# Substitutions in a nanobody against an MXAN-0049 immunity protein

The nanobody covers a surface built mostly from loops, where aromatic rings lie among charged side chains. This surface belongs to an Immunity MXAN-0049 protein domain-containing protein from Bacteroidota.

Target: MNYFLTIKHKSNYPLKYGLQNKVNGSWLGVGRFVKENTDSVLIYEDAANSKVSYEDLIRQDVIETVGGGLLISERFKDLITAHFKSDVQMLSTAFTYQGILNSSYVALNVFNKVECYDLDKSAYTKHPVDNSLKFTQTVLQTTPLEEYGFEYNVVRSQEDNKIVVSELFKSLVEAAKINGVGFKK

Starting binder: EVQLVESGGGLVKPGGSLRLSCAASGFTLGDYFMAWFRQAPGKEREFVSAILPDGSTSYADSVKGRFTISRDNAKNSLYLQMNSLRAEDTAVYYCAARDFSKTRGYRSSFDVWGQGTLVTVSS

Predicted complex (target, then binder):
């Protein structure tokens, strides 16, 4: 059984991706593998549009960003490293929020693209210009997340770039009480 | 212009070895999901082996233990070392790259293909 990974925190995007970074931030949002600069520290900045306190921010295991994908806490990173290291890329970060520096979060890059939907059972329309799909009803395939002999527990859907996870991923994340994420069929 | 060019095919006896090469131009091969496919006469094209940008590899069951995929990022080239060749390995072998562009929303496909190199395994 597979699930959509959802972000449960109210998003006001407290952090934004720094313009000085050599890695293109949009790659983290669409899931392109970052081959060079994996040892570089990615800089995020205060977006100056959130009222969340620093203390409340660093209690979040997942932080959505403007232009730089998702940041994950050290404990979520440790869970992924222990069980799903080969499925994702994790890049070192530093951010300043309300004048306070933090370097304990990493950027999560989900870069494997896998066909996740049963298109025969899903309802969708095609955009007439670019052929992108707009779904009105999605049915996830119930088979393991795999393609060409590779097996995964966390991927991006090839169809619409949503994050899709295995039952094992869901079970481990819930058992560890990772906050700020949910799972939806 | 984006292009893949295979080489190294030929005639070989059963049990023999060949090394196929695939040179990429117009893009950086190591940034893409790269694969080898093959097509025997009268059959559908089938997956042989793949390598991901992170270096992970996979193989079709029919070639595991006999074939090895690799790449050389400095030469922008992909390789397939084929050992213990069998008559069933006779096919045209294709190198392919997956385009990870999301503008179409379609199921994934390999968008860049070479023209192929013939491997014949025969007594």
């Amino acid at each position: 059984m597979n699930y959509f990974l959802t972000i449960k925190h109210k998003s006001n995007y407290p952090l934004k991706y720094g313009l000085q970074n050599k890695v293109n931030g949009s790659w983290l949002g669409v899931g392109r593998f970052v081959k060079e600069n994996t040892d570089s520290v990615l800089i995020y900045e205060d977006a100056a549009n959130s009222k969340v306190s620093y203390e409340d921010l660093i209690r979040q295991d997942v932080i959505e960003t403007v232009g730089g994908g998702l940041l994950i806490s050290e404990r979520f990173k440790d869970l992924i490293t222990a069980h799903f290291k080969s499925d994702v890329q994790m890049l070192s970060t530093a951010f300043t929020y309300q004048g306070i520096l933090n370097s304990s979060y990493v950027a999560l890059n989900v870069f494997n693209k896998v066909e996740c939907y049963d298109l025969d059972k899903s309802a969708y329309t095609k955009h007439p210009v670019d052929n992108s799909l707009k779904f009105t009803q999605t049915v996830l395939q119930t088979t393991p997340l795999e393609e060409y002999g590779f097996e995964y527990n966390v991927v991006r859907s090839q169809e619409d770039n949503k994050i899709v996870v295995s039952e094992l991923f869901k079970s481990l994340v819930e058992a560890a009480k990772i906050n700020g994420v949910g799972f939806k069929k | 212009e984006v292009q893949l060019v295979e080489s190294g095919g030929g005639l070989v006896k059963p049990g023999g070895s060949l090394r196929l090469s695939c040179a990429a131009s117009g893009f950086t091969l190591g940034d893409y999901f790269m694969a080898w496919f093959r097509q025997a006469p009268g059959k559908e094209r089938e997956f042989v082996s793949a390598i991901l940008p992170d270096g992970s590899t996979s193989y079709a069951d029919s070639v595991k233990g006999r074939f090895t995929i690799s790449r050389d990022n400095a030469k922008n080239s992909l390789y397939l070392q084929m050992n213990s060749l069998r008559a069933e390995d006779t096919a045209v072998y294709y190198c392919a790259a997956r385009d990870f562009s999301k503008t179409r929303g379609y199921r994934s496909s390999f968008d860049v293909w070479g023209q192929g190199t013939l491997v014949t395994v025969s007594s």

All structures and binding outcomes here are computed predictions, not assay results. Numbering runs sequentially along each chain, without an antibody scheme. Each design is compared with the working design, the best so far. Residues belong to the binder unless identified as the target's.

## S58W + R104N

How does S58W + R104N fare against the starting design?

Prediction: It fares worse. CDR2's S58 hydrogen-bonds to the backbone of target Y148 and touches target G149 and F150, while CDR3's R104 only grazes the surface. The variant cannot be placed reliably. Tryptophan may crowd this loop, though either substitution could be responsible.

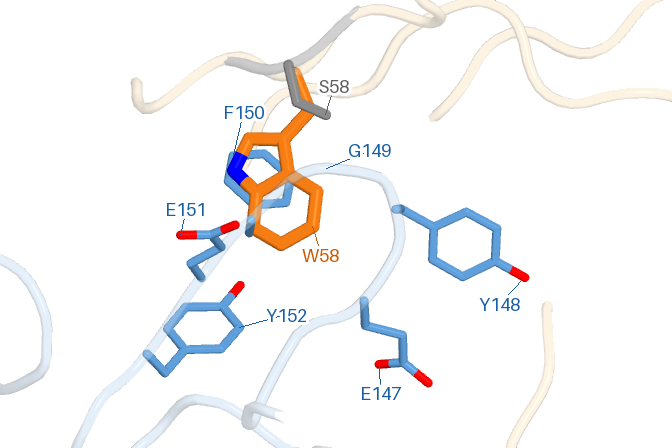
S58W, overlaid on the earlier pose near target Y148 and F150, with the old side chain gray, the new orange and the target blue. Here and below, any dashes link polar atoms that lie close in one sampled model; the description keeps to bonds found in a majority of the models.

## L52D + R107K

Does L52D + R107K weaken the interaction?

Prediction: Yes, it does. CDR2's L52 rests against target F150, and CDR3's R107 forms salt bridges with target E115 and E159. The new arrangement is uncertain. Aspartate plausibly suits the ring poorly, and lysine may not reproduce arginine's geometry.

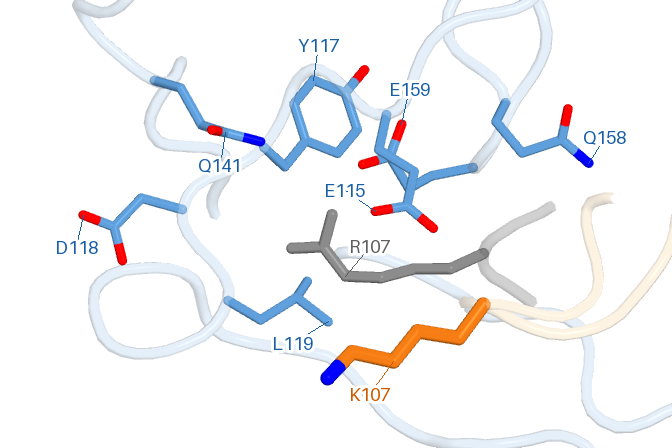
R107K near target E115, L119 and E159.

## P53N + R98Y

Can P53N + R98Y be regarded as beneficial?

Prediction: No, it is detrimental. CDR2's P53 touches target F33, while CDR3's R98 pairs with target E147 and hydrogen-bonds to target K113's backbone. No dependable pose emerges, but tyrosine lacks the charge for that salt bridge, which may contribute.

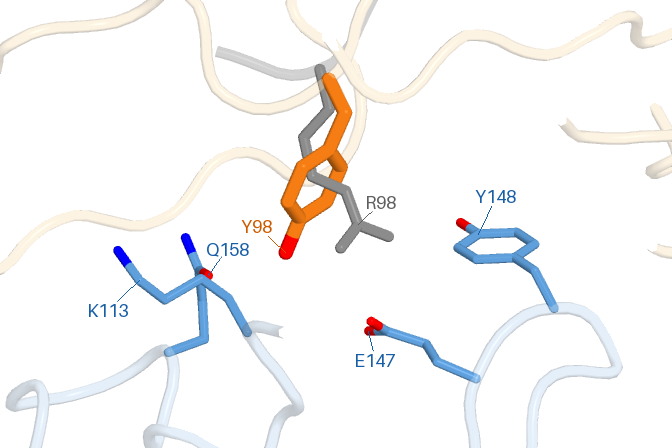
R98Y, overlaid on the earlier pose near target K113 and E147.

## D54S + S58D

Should D54S + S58D go into affinity maturation?

Prediction: No; it seems to undermine binding. CDR2's D54 lies against target F33 and F111, and S58 bonds to target Y148's backbone. The new contacts are unresolved. Both replacements of S58 accompany losses, hinting that a small, neutral residue fits, although neither is tested alone.

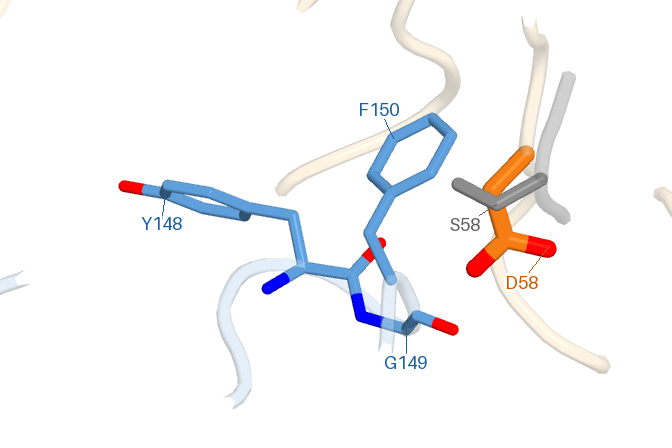
S58D near target Y148, G149 and F150.

## F110Y

Is F110Y better, worse or the same for binding?

Prediction: Worse. CDR3's F110 sits against target Y148, and adding a hydroxyl leaves no trustworthy pose. Target Y148 also meets framework F37 and F47, so this hydrophobic cluster may accommodate a polar group poorly.

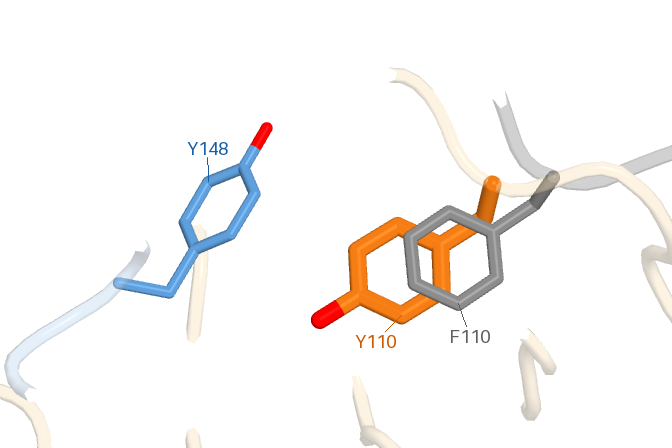
F110Y beside target Y148.

## F100D + S108G

How does F100D + S108G compare with the working design?

Prediction: It fares better. In CDR3, F100 only brushes target K113, whereas D100 lies against it and makes a backbone hydrogen bond. G108 gives up serine's hydrogen bonds to target E115 and E147. Meanwhile, T103 reaches target E159 and D160, and R104 pairs backbones with target Q158. The loop may settle more favorably, though neither substitution can take sole credit. Both carry forward.

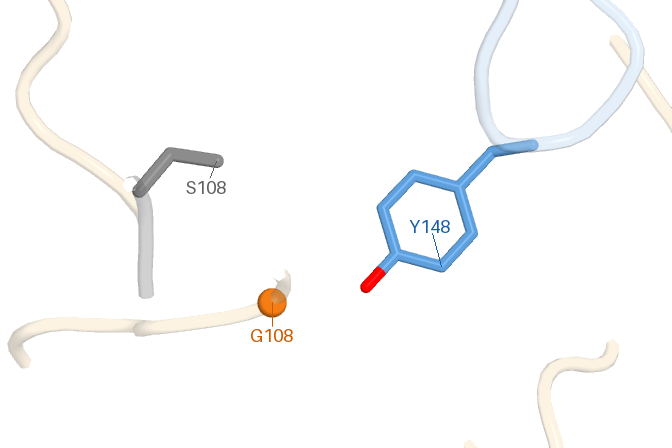
S108G near target Y148, with the two designs overlaid.

## F33L + T103Y

Does F33L + T103Y weaken the interaction?

Prediction: Yes, greatly. CDR1's F33 touches target Y148 and F150, but leucine reaches only the former. In CDR3, Y103 keeps threonine's contacts with target D160 and N161 but loses target E159. Either gap could matter.

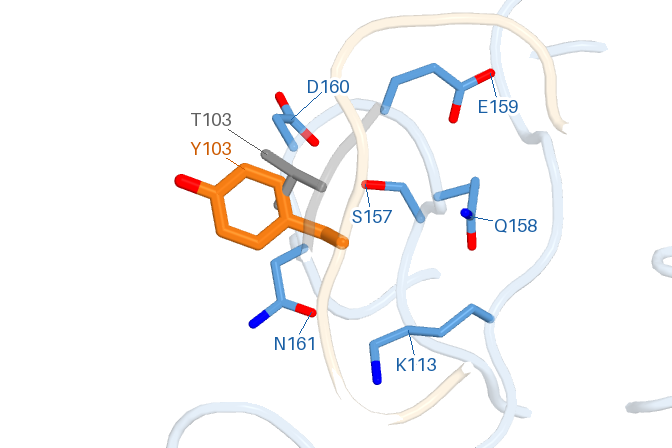
T103Y near target E159, D160 and N161.

## F33S

Can F33S be considered beneficial?

Prediction: No, it is severely detrimental. Serine removes the binder's ring from target Y148 and F150, and no reliable complex results. This lone substitution suggests that aromatic packing here supports much of the interface.

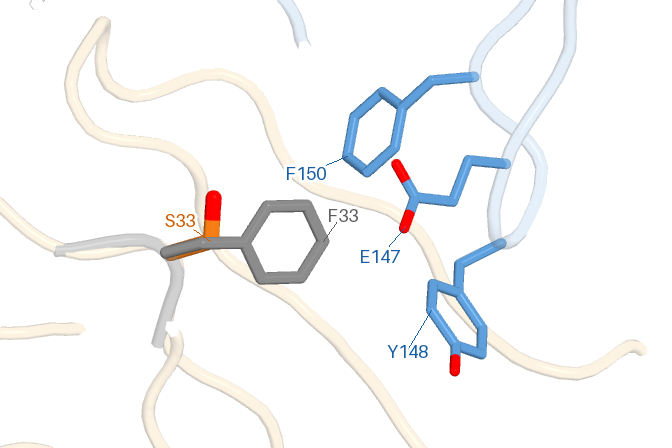
Binder F33S near target E147, Y148 and F150.

## R98H + D100T

Should R98H + D100T go into affinity maturation?

Prediction: No; it seems to undermine binding badly. Both original residues hydrogen-bond with target K113, and the variant's placement is uncertain. Shorter and mostly neutral, histidine probably cannot maintain arginine's salt bridge to target E147.

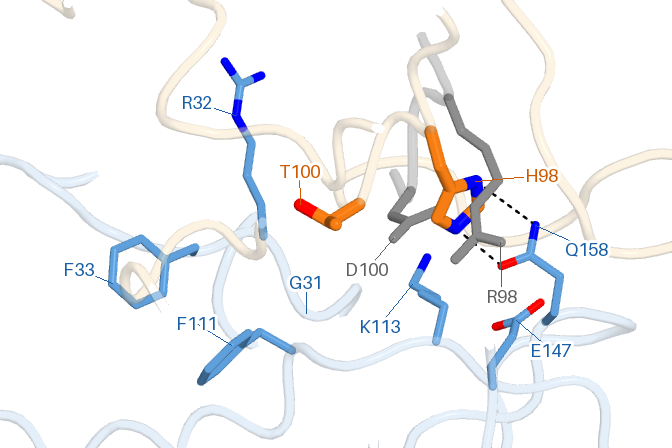
R98H + D100T near target K113, E147 and Q158.

## S56R + D100S

Is S56R + D100S better, worse or the same?

Prediction: Better. CDR2's S56 skims target F150, whereas the longer arginine reaches target S86 and hydrogen-bonds to its backbone. S100 retains the backbone bond to target K113 but loses the packing. Elsewhere, CDR3 gains bonds to target L133 and Y117 while R104 releases target Q158. Arginine's reach may explain the gain, but it is not isolated. Both substitutions join the working design.

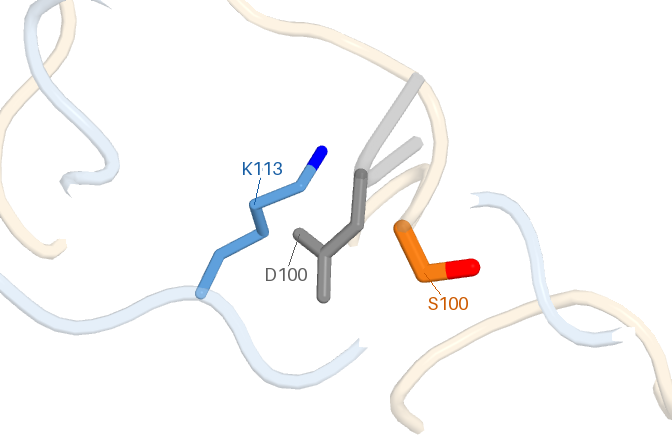
D100S beside target K113.

## R98L

Does R98L weaken the interaction?

Prediction: Yes, sharply. R98 forms a salt bridge with target E147 and a hydrogen bond with target Q158. Leucine can make neither and scarcely reaches these residues, suggesting that this polar site needs a long, positive side chain.

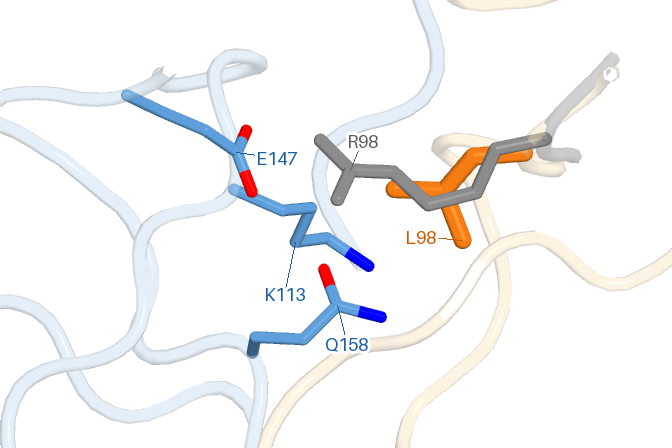
R98L near target K113, E147 and Q158.

## D31N + R56Y

Can D31N + R56Y be regarded as beneficial?

Prediction: No, it is detrimental. Neutralizing CDR1's D31 removes salt bridges with target R32 and K35. Y56 still touches target S86 but loses the hydrogen bond, and CDR3's contacts shift. Any of these changes could contribute.

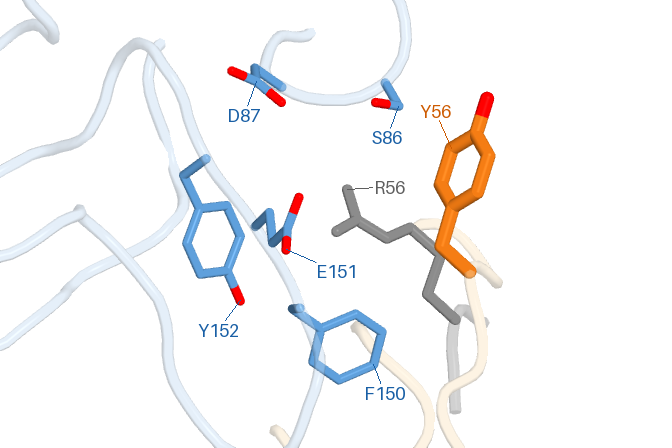
R56Y near target S86, D87 and F150.

## D54N

Should D54N go into affinity maturation?

Prediction: Yes; it seems to boost binding. Asparagine preserves packing against target F33 and F111 and adds a hydrogen bond to target S86's backbone, plausibly through the donor that aspartate lacks. R56 trades its own bond there for a salt bridge with target D87 and a bond to target E151's backbone. These gains apparently outweigh R107's lost salt bridge with target E159. D54N is kept.

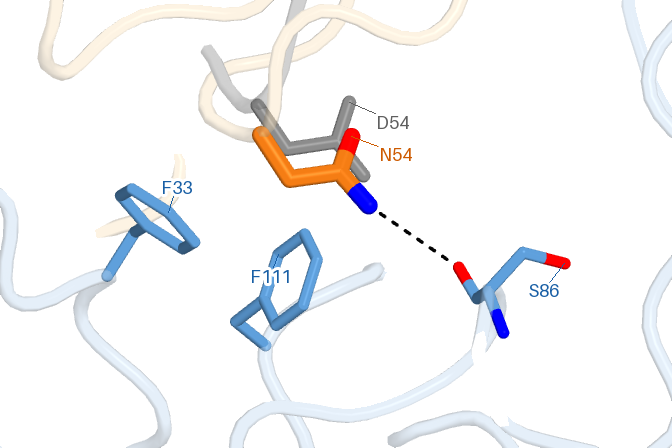
D54N near target F33, S86 and F111.

## N54Y + R104D

Is N54Y + R104D better, worse or the same?

Prediction: Much worse. Y54 stays against target F33 and F111 but hydrogen-bonds to target Q89 instead of S86. R104 bonds with target Q158 in the working design, whereas D104 makes no lasting contact, perhaps repelled by target E159 and D160. The two effects cannot be separated.

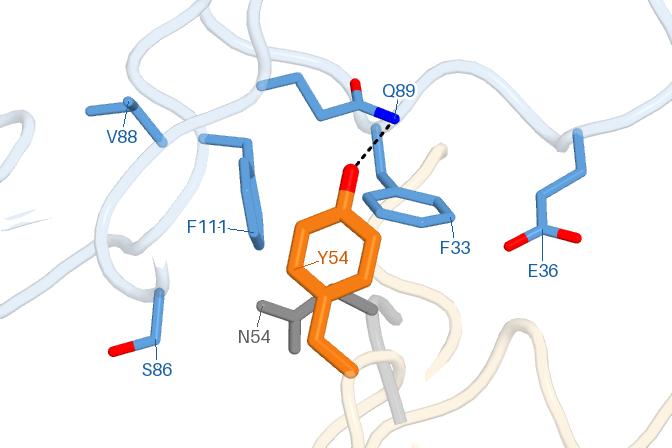
N54Y near target F33, S86, Q89 and F111.

## F33Y + S109H

How does F33Y + S109H fare against the working design?

Prediction: It fares worse. Binder F33 touches target E147, Y148 and F150, while tyrosine retains only the last. CDR3's position 109 contributes little contact before or after. The added hydroxyl is therefore a plausible, though unproven, cause.

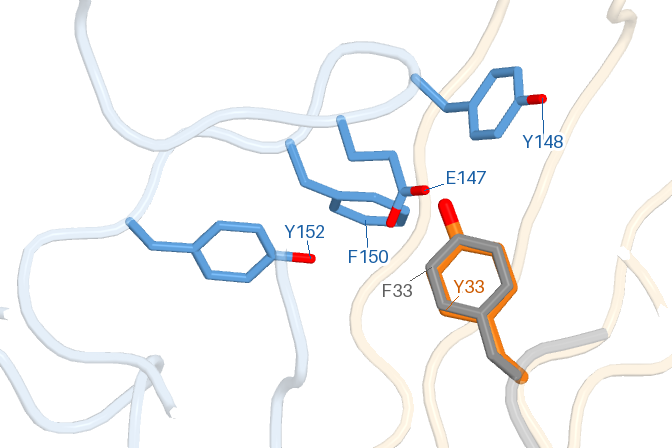
Binder F33Y near target E147, Y148 and F150.

## T103N + R104T

Does T103N + R104T weaken the interaction?

Prediction: Yes, it does. T103 nestles against target E159, D160 and N161, and R104 hydrogen-bonds with target Q158. Their replacements make only glancing contacts, which likely loosens this stretch of CDR3.

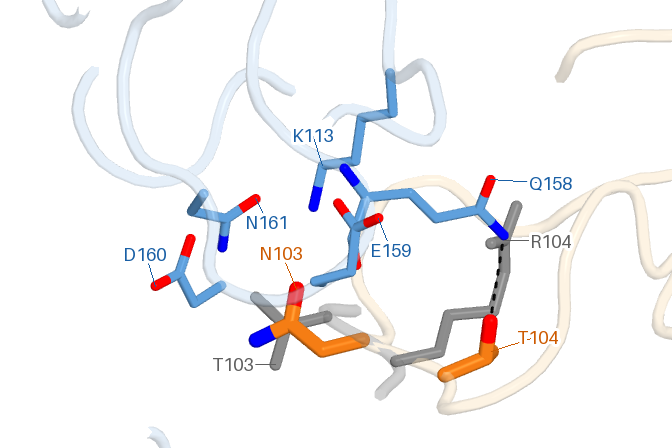
T103N + R104T near target Q158, E159, D160 and N161.

## D54N + S56R + F100S + S108G

The best design overall carries these four substitutions and is predicted to bind far better than the start.

Final binder: EVQLVESGGGLVKPGGSLRLSCAASGFTLGDYFMAWFRQAPGKEREFVSAILPNGRTSYADSVKGRFTISRDNAKNSLYLQMNSLRAEDTAVYYCAARDSSKTRGYRGSFDVWGQGTLVTVSS

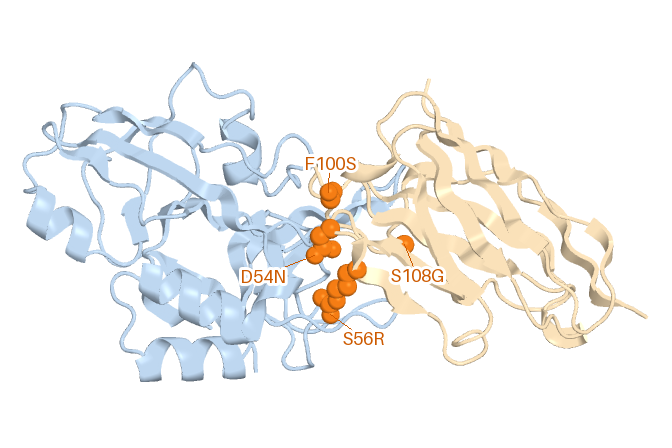
The final complex, with the target pale blue, the binder pale orange and side chains differing from the start as orange spheres.

## What this target wants

The predictions favor hydrophobic packing around target Y148 and F150, supplied by binder F33, F37, F47, A50, L52 and F110. They also favor arginine at binder position 98, paired with target E147. Single substitutions argue strongly against serine at 33 and leucine at 98, and also against tyrosine at 110.

In CDR2, they favor asparagine over aspartate at 54, beside target S86's backbone. With less certainty, because the evidence comes from paired substitutions, they favor R56 reaching target D87, a small S58, an acidic D31 facing target R32, small residues at 100 and 108, and T103 and R104 along target Q158 to N161. On the same tentative footing, they discourage acidic side chains at binder positions 52, 58 and 104.